The target is phosphopantetheine adenylyltransferase from Bacillota.

Target sequence: MTTAIYAGSFDPFTIGHLSVIREATNIFDKTIVALAENSFKNRRIDSSLMFNAMNQVIKGCRFDNQVIVRRFQGLIADLAIEEGTAYLIRGIRNGMDYEYEESIAKVNESLGLKTIYIRAGYLSHVSSSMVMELYKYGRDISAYVPLPVLQAIKDSNSIKLRTFQVL

Starting nanobody, numbered sequentially along the chain: QLQLVETGGGLVKPGGSLRLSCVVSGFTFSDYLVAWVRQAPGKELEWVSDILQGIGPIYYADSVKGRFTISTDNAKNTLYLQMSSLKPEDTAVYYCARFGDDFDHDGPYWGQGTQVTVSS

Predicted starting complex, target first:
Amino acid sequence: MTTAIYAGSFDPFTIGHLSVIREATNIFDKTIVALAENSFKNRRIDSSLMFNAMNQVIKGCRFDNQVIVRRFQGLIADLAIEEGTAYLIRGIRNGMDYEYEESIAKVNESLGLKTIYIRAGYLSHVSSSMVMELYKYGRDISAYVPLPVLQAIKDSNSIKLRTFQVL
Amino acid sequence: QLQLVETGGGLVKPGGSLRLSCVVSGFTFSDYLVAWVRQAPGKELEWVSDILQGIGPIYYADSVKGRFTISTDNAKNTLYLQMSSLKPEDTAVYYCARFGDDFDHDGPYWGQGTQVTVSS
């Protein structure tokens, strides 16, 4: 049984993230989607709301291979030990991503992890920040996030809509 | 340095046409959602159109559907808004914008805007 970890803030979870997970299920018997709860960063969407939404999305997809959503704090290397794997999944969109990801991969390799890059095509260009910026300006984001995630965004009371004052 | 520069605004009579251009630098715009947003005098910003190449539908506001066409030229890193059958209500400053995350900056990057005036 092969296991990999796909960790991220998922703030919010997007169709881009889902495309990476789908590709990961073609490679690994078990994929741990690790929702990072980092105390140093303010979340846009409450992590409990997002965790519940992500579980609904994964259940609805009915993947043939095992996909588990976990919440975690702390080092990804410790989670990898707990899950009995060294494989870390990273999504890649473009060449700028490669430069950034190589610096991260070197650090993770020094901790005993092995980085697997997944190119999820054009869907990887759907980013969390794009979704939230559009939402704050009142644009319909339903094409960019799964339905349970859209509901989690609407249920969050921490998102401040932008006022249309002079730019 | 990331920049968006709008051109092509001006004075036009009702029923006329204009093509706005937004030349971008510092990023490959086909990797990001890009939009046209306008602000009429004394009014809030109105989302006119957006495009994320290969993903989702092209968006148009109901007020401009059938009259305006958003398009891109990837080789020139340029976003266009072709405007036809212009009405006095289309009078506004038109901004282009890029949406999506960046290491050093959250929130959209805006151009300076170009004035479109539809008047007899």
């Amino acid at each position: 049984m092969t296991t990999a970890i796909y960790a991220g803030s998922f703030d919010p979870f997007t169709i881009g993230h889902l495309s990476v997970i789908r590709e990961a299920t073609n490679i690994f018997d078990k994929t741990i989607v690790a929702l990072a709860e980092n105390s140093f960063k303010n979340r846009r969407i409450d992590s409990s709301l997002m965790f519940n939404a992500m579980n609904q999305v994964i259940k609805g997809c009915r993947f043939d291979n095992q996909v588990i959503v976990r919440r975690f704090q702390g080092l990804i290397a410790d989670l990898a030990i707990e899950e009995g794997t060294a494989y870390l999944i990273r999504g890649i969109r473009n060449g700028m991503d490669y430069e950034y990801e190589e610096s991260i991969a070197k650090v993770n390799e020094s901790l005993g992890l092995k980085t697997i890059y997944i190119r999820a095509g054009y869907l990887s260009h759907v980013s969390s920040s794009m979704v939230m910026e559009l939402y704050k300006y009142g644009r319909d984001i339903s094409a960019y996030v799964p339905l349970p995630v859209l509901q989690a965004i609407k249920d969050s009371n921490s998102i401040k809509l932008r006022t249309f004052q002079v730019l | 340095q990331l920049q968006l520069v709008e051109t092509g605004g001006g004075l036009v009579k009702p029923g006329g046409s204009l093509r706005l251009s937004c030349v971008v630098s510092g990023f490959t715009f086909s990797d990001y959602l890009v939009a046209w947003v306008r602000q009429a005098p004394g009014k809030e910003l109105e989302w006119v159109s957006d495009i994320l190449q290969g993903i989702g539908p092209i968006y148009y506001a109901d007020s401009v559907k059938g009259r305006f066409t958003i398009s891109t030229d990837n080789a020139k890193n340029t976003l266009y808004l072709q405007m036809s059958s212009l009405k006095p209500e289309d009078t506004a400053v038109y901004y282009c914008a890029r949406f999506g995350d960046d290491f050093d900056h959250d929130g959209p990057y805006w151009g300076q805007g170009t004035q479109v005036t539809v008047s007899s």

All structures and outcomes here are computed rather than measured, so each verdict on binding is a prediction from a modeled interface score.

What happens when the starting binder takes F29V in CDR1 and G54L in CDR2?

Prediction: The variant is superior by the score and becomes the working design. Binder Gly54 has no lasting contact, whereas Leu54 rests against target Tyr122, and binder Asp31 gains a backbone hydrogen bond to target His125. Position 29 has no stable partner before or after, so the new hydrophobic contact is the likelier contributor.

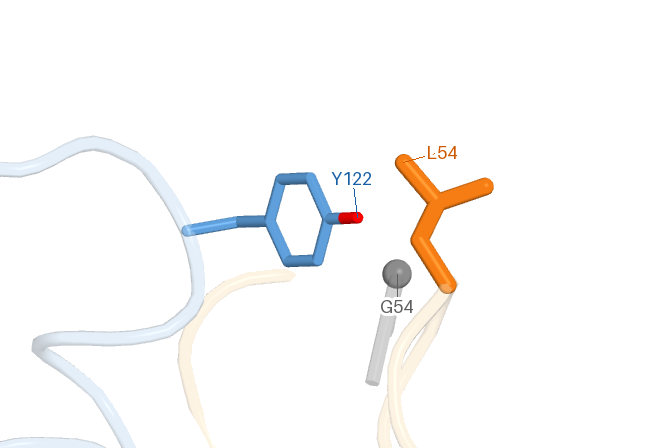
G54L beside target Tyr122, with the old side chain gray, the new one orange and the target's residues blue. These views use one predicted model apiece and draw its polar contacts as dashes; the text counts only contacts that most of the models share.

How does the working design respond to Y32Q, Y59Q and G107K, one in each CDR?

Prediction: It becomes far inferior by the score, and no reliable pose emerges. In the working design, binder Tyr32 hydrogen-bonds to target Asn94, Tyr59 lies against target Arg139, and Gly107 grazes target Glu133. Glutamine offers arginine no aromatic face, which is one possible cost.

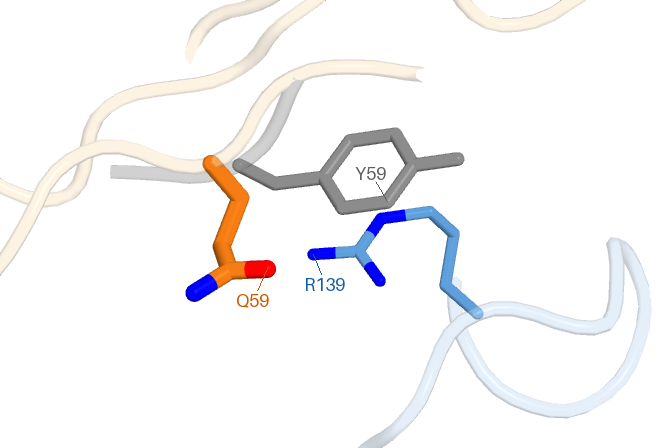
Y59Q near target Arg139, with the variant overlaid on the earlier pose.

Suppose CDR2 takes L54I and Y59L instead?

Prediction: By the score, this pair is far inferior. The variant cannot be placed with confidence. Isoleucine alters the shape offered to target Tyr122, and leucine removes the ring beside target Arg139. Since the previous variant also lacks binder Tyr59, that ring may matter.

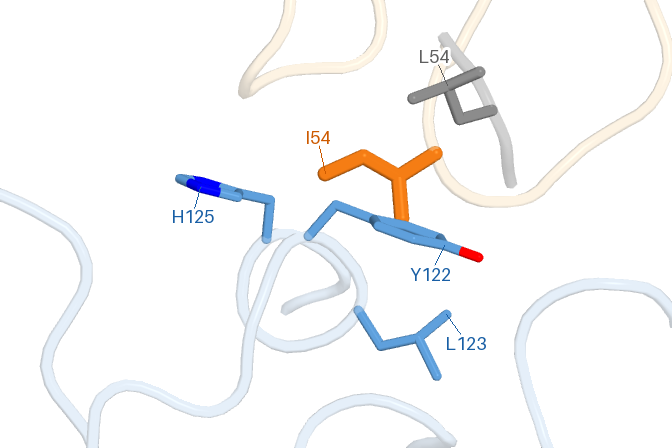
L54I overlaid on the earlier pose, near target Tyr122, Leu123 and His125.

What comes of L54P and P57T in CDR2, with F103M in CDR3?

Prediction: The score is essentially unchanged, and the working design stays. Binder Pro54 meets target His125 in place of Tyr122, and binder Thr57 hydrogen-bonds to target Tyr144. Meanwhile, binder position 103 leaves target Tyr100, and binder Asp31 and Ile55 lose their packing with target His125 and Tyr144, respectively. The gains and losses may cancel.

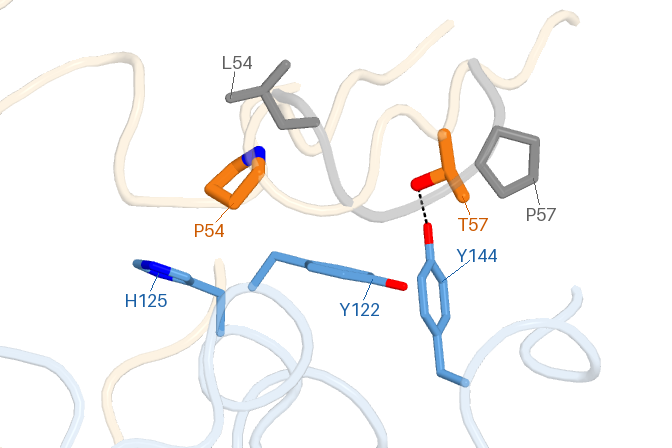
L54P and P57T near target Tyr122, His125 and Tyr144, with the old binder overlaid on the new pose.

And if P57N in CDR2 accompanies D102S and F103G in CDR3?

Prediction: This combination is superior by the score, and all three substitutions are carried forward. Binder Asp102 only brushes target Met96, but Ser102 hydrogen-bonds to target Glu133, plausibly because a neutral hydroxyl can approach an acid that would repel aspartate. Binder Asp101 gains a salt bridge to target Arg93, and Leu54 reaches target His125.

These gains appear to outweigh lost packing on target Tyr100, Val126, Met130 and Tyr137, by binder positions 103, 55, 52 and 47, respectively. Binder position 57 remains at the fringe.

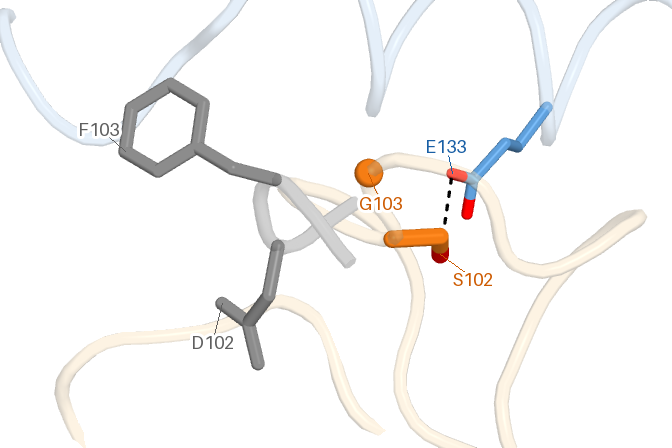
D102S and F103G with target Glu133, the old binder overlaid on the new pose.

Where do S102F and P108T, both in CDR3, lead?

Prediction: They yield a far inferior design by the score. Binder Phe102 trades the hydrogen bond to target Glu133 for contact with target Tyr100, while binder position 108 leaves target Tyr137 to bond with Glu133. Packing increases elsewhere, but binder Gly100 loses its bond to Glu133, and binder Asp101 loses its side-chain links to target Arg93 and Ser129. Extra packing seems a poor exchange for this polar network.

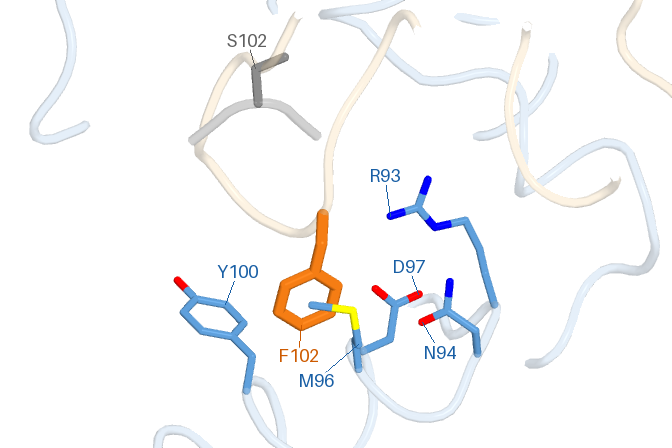
S102F near target Arg93, Met96 and Tyr100, with the old binder overlaid on the new pose.

What if CDR3 receives F99I, D101Y and P108V?

Prediction: The result is far inferior by the score. Binder position 99 shifts from target Glu133 and Leu134 to Met130, and binder Val108 scarcely reaches target Tyr137. Binder Tyr101 touches target Arg93 but has no charge for a salt bridge, and the bonds to target Ser129 vanish. Binder Gly100 and Ser102 also release target Glu133, suggesting that the whole loop is disturbed.

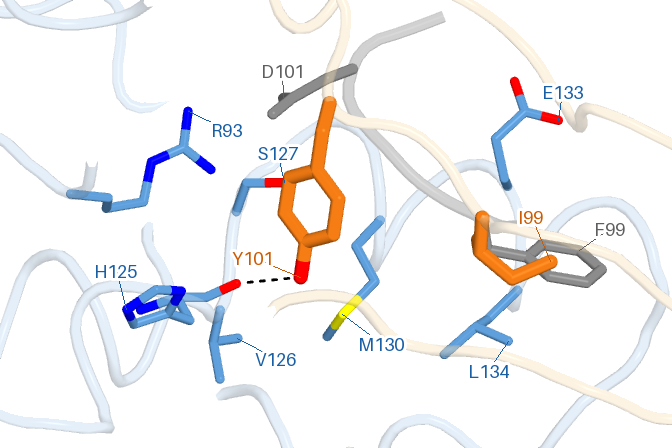
D101Y and F99I among target Arg93, Met130, Glu133 and Leu134.

How do L54V in CDR2 and F99N in CDR3 fare?

Prediction: The score ranks them far inferior, with no dependable pose. Valine shortens the binder's reach toward target Tyr122 and His125, and asparagine replaces the ring covering target Glu133 and Leu134 with a small amide. Lost hydrophobic surface at either site could be responsible.

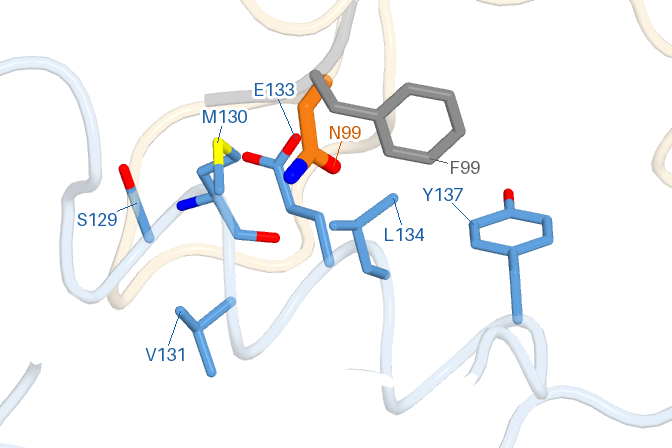
F99N overlaid on the earlier pose, near target Met130, Glu133, Leu134 and Tyr137.

What about F99Y and S102V in CDR3?

Prediction: This variant is far inferior by the score, and its placement is uncertain. Tyrosine adds a hydroxyl to the binder ring beside target Leu134, where there may be little room. Valine removes the hydroxyl that bonds to target Glu133. The two effects cannot be separated here.

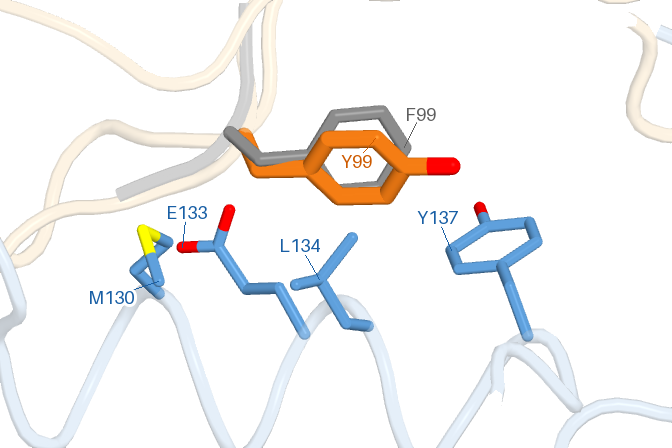
F99Y overlaid on the earlier pose, beside target Met130, Glu133, Leu134 and Tyr137.

What follows from L54P and N57T in CDR2, plus P108T in CDR3?

Prediction: By the score, the variant is far inferior. Binder Pro54 keeps contact with target Tyr122 and His125, and binder Thr57 bonds to target Tyr144. Binder position 108 again swaps target Tyr137 for Glu133, and binder Gly100 and Asp101 lose the same links as in the earlier P108T variant. Pro54 and Thr57 were tolerated together before, so suspicion falls on Thr108, which may compete with its own loop for the glutamate.

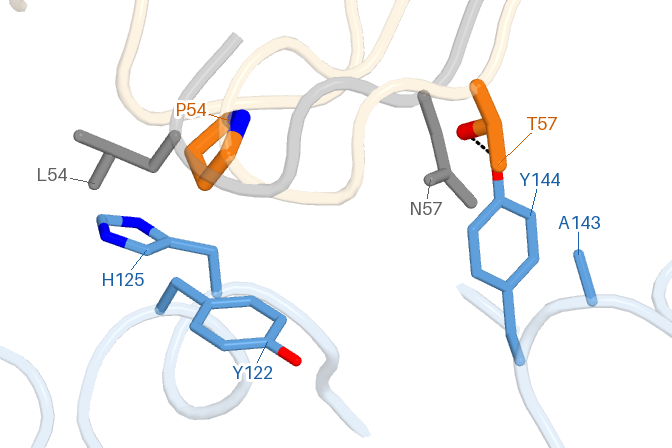
L54P and N57T with target Tyr122, His125, Ala143 and Tyr144.

How does a variant with L33I, I55Y and S102N, spanning all three CDRs, compare?

Prediction: It is far inferior by the score and lacks a trustworthy pose. In the working design, binder Leu33 nestles among target Met130, Leu134 and Tyr144, and binder Ile55 meets target Tyr122 and Leu123. Different branching or a bulky ring may fit these surfaces poorly, and asparagine may not reproduce serine's bond to target Glu133.

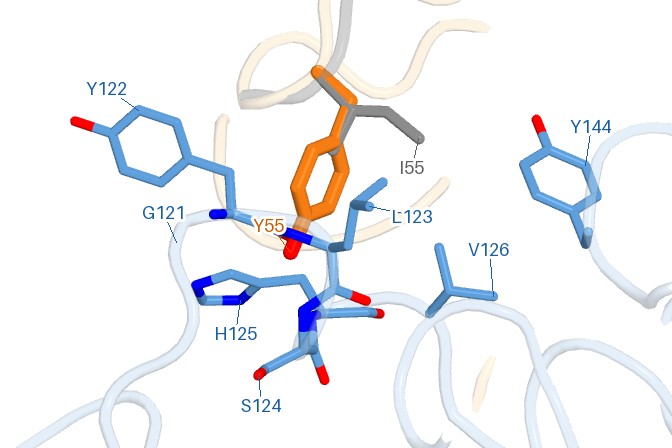
I55Y overlaid on the earlier pose, near target Tyr122, Leu123, Val126 and Tyr144.

Suppose L54I and I55A in CDR2 join S102P in CDR3?

Prediction: Together they are far inferior by the score, leaving the pose unresolved. The CDR2 substitutions reshape and shrink the binder's hydrophobic cover over target Tyr122, Leu123 and His125. Proline constrains CDR3 and has neither a hydroxyl nor a backbone NH to offer target Glu133. Any of these could contribute.

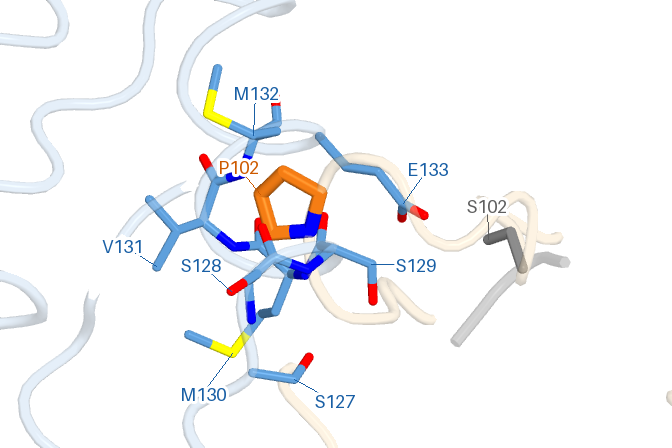
S102P overlaid on the earlier pose, alongside target Ser127 through Glu133.

What is the effect of L33K in CDR1 with D101E in CDR3?

Prediction: The design turns far inferior by the score, without a credible pose. Lysine would bring a charge into the hydrophobic patch around target Met130 and Leu134. Glutamate preserves the charge of binder Asp101, but may be too long to engage target Arg93 and Ser129 together.

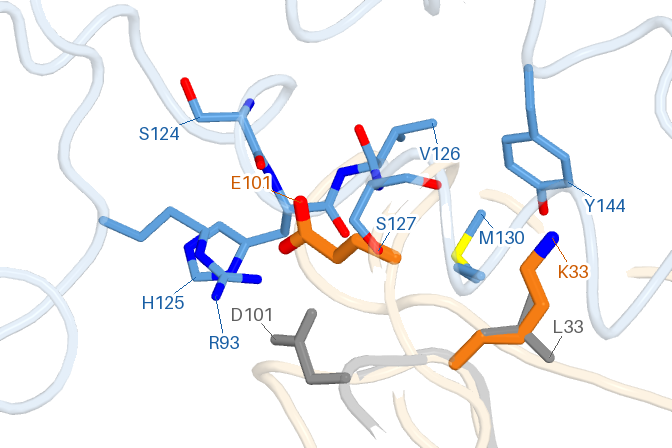
D101E and L33K overlaid on the earlier pose, near target Arg93, Met130 and Tyr144.

And Y59Q in CDR2 with F99S in CDR3?

Prediction: This pair proves far inferior by the score, and no clear binding mode is found. The binder gives up one ring against target Arg139 and another against target Glu133 and Leu134. Smaller polar side chains probably cannot replace those broad surfaces.

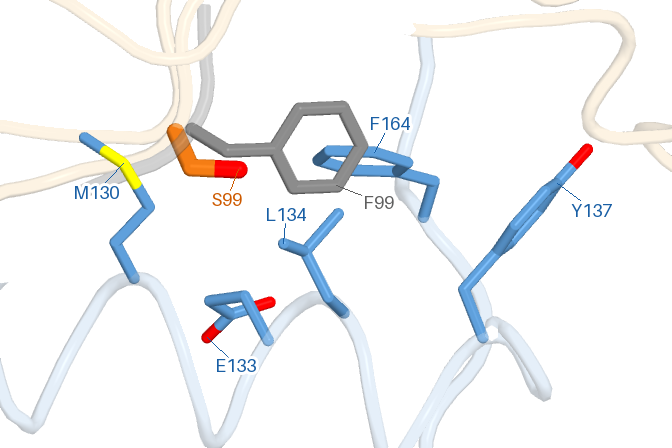
F99S with target Met130, Glu133, Leu134, Tyr137 and Phe164.

What happens with L54G and N57Q in CDR2 and S102D in CDR3?

Prediction: The variant is inferior by the score. Two positions revert to their starting residues: binder Gly54 hardly reaches target Tyr122, and binder Asp102 forfeits the bond to target Glu133. Binder Asp101 also loses its side-chain bond to target Ser129. New packing, including binder Gln57 on target Tyr144, apparently does not compensate, which supports a role for Leu54, Ser102 or both.

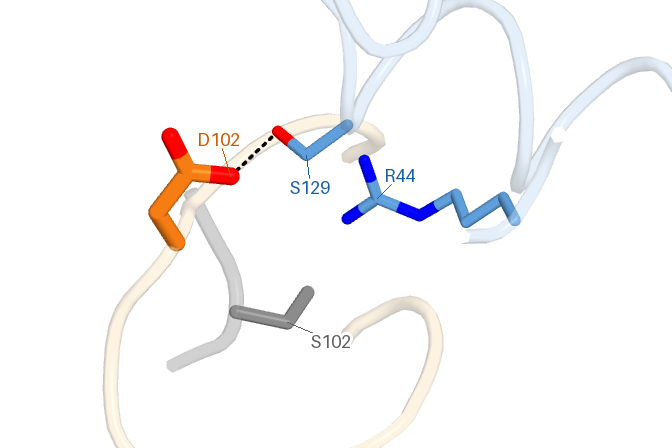
S102D near target Arg44 and Ser129, with the old binder overlaid on the new pose.

How does the binder take L33F in CDR1, with R98S and G107H in CDR3?

Prediction: It comes out far inferior by the score and cannot be positioned reliably. Phenylalanine may crowd the site formed by target Met130, Leu134 and Tyr144. Binder Arg98 and Gly107 only skim the target, so their contacts explain little, though either could influence loop shape.

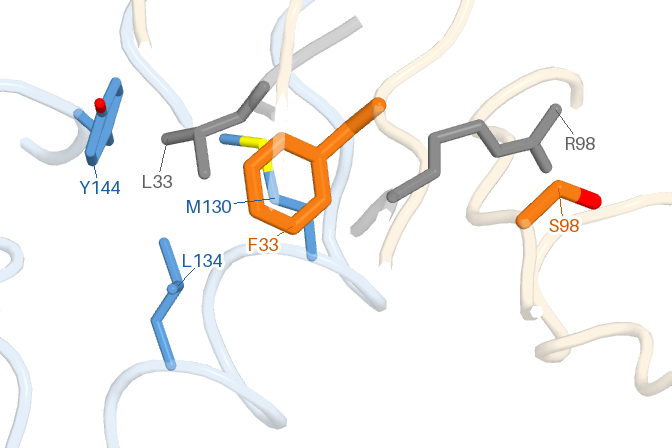
L33F and R98S with target Met130, Leu134 and Tyr144.

What do two tyrosines do, L54Y in CDR2 and D106Y in CDR3?

Prediction: They make the design inferior by the score. Binder Tyr54 still lies against target Tyr122 and His125, although binder Ile55 loses target Leu123. Replacing binder Asp106 removes a salt bridge to target Arg162, and binder Asp101 loses its side-chain bonds to target Arg93 and Ser129. The missing charge pairs plausibly outweigh added packing on target Tyr137.

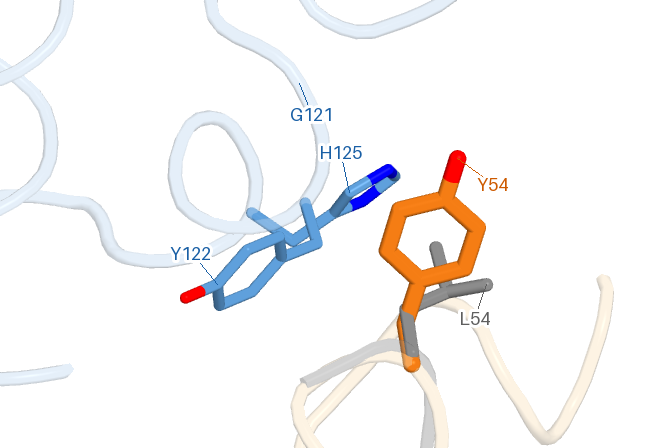
L54Y beside target Gly121, Tyr122 and His125.

What results from L52I in CDR2 and P108T in CDR3?

Prediction: By the score this variant is far inferior, and its pose is in doubt. Binder Leu52 makes only glancing contacts around target Val126 and Met130, while binder Pro108 sits against target Tyr137. The outcome fits the other P108T variants, though an effect of isoleucine cannot be excluded.

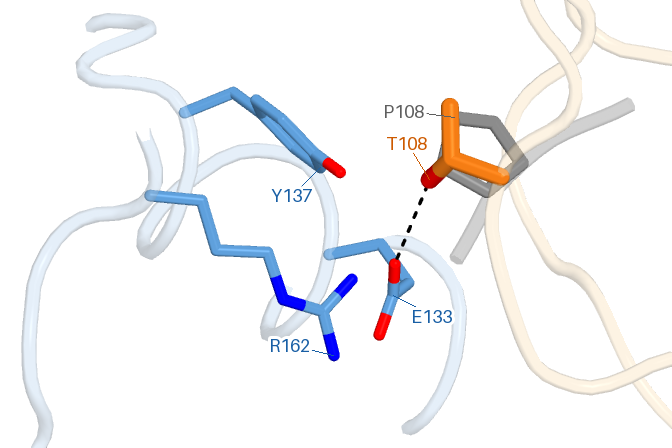
P108T with target Glu133, Tyr137 and Arg162.

The best design overall is the fifth variant, carrying F29V, G54L, P57N, D102S and F103G. It is far superior to the start by the score, and its interface is predicted with moderate confidence.

Final sequence: QLQLVETGGGLVKPGGSLRLSCVVSGFTVSDYLVAWVRQAPGKELEWVSDILQLIGNIYYADSVKGRFTISTDNAKNTLYLQMSSLKPEDTAVYYCARFGDSGDHDGPYWGQGTQVTVSS

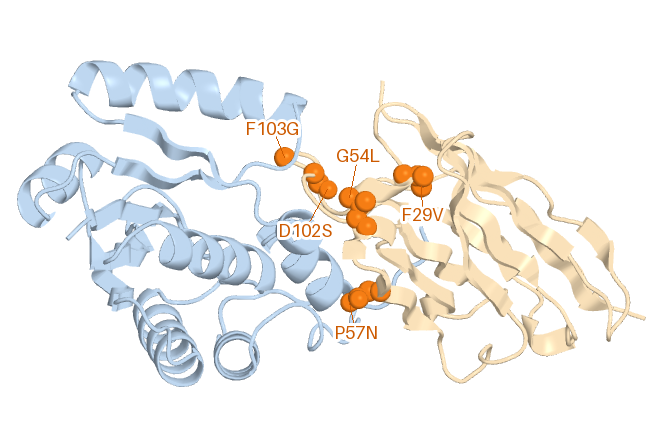
The whole final complex, with the target pale blue, the binder pale orange and side chains that differ from the start as orange spheres.

Against this target, the predictions favor a compact polar stretch in CDR3, supported by well-fitted hydrophobic contacts. The binder's Gly100 backbone and Ser102 hydrogen-bond to target Glu133. Short acids suit binder positions 101 and 106, the first engaging target Arg93 and Ser129 and the second target Arg162.

For packing, the favored binder has Leu33 against target Met130, Leu134 and Tyr144, Leu54 and Ile55 around target Tyr122, Phe99 over target Glu133 and Leu134, and Pro108 on target Tyr137. Binder Tyr59, Trp47 and Asp50 surround target Arg139 with rings and a countercharge. Framework contacts with target Phe164, Val166 and Leu167 extend the interface, though no substitution tests them.

Because substitutions always come in groups, each positional preference is an inference. With that caution, the predictions disfavor replacing binder Leu33, Tyr59 or Phe99, enlarging Ser102, altering either acid at 101 or 106, or putting threonine at 108. Above all, they favor adding contacts only where the CDR3 polar network stays intact.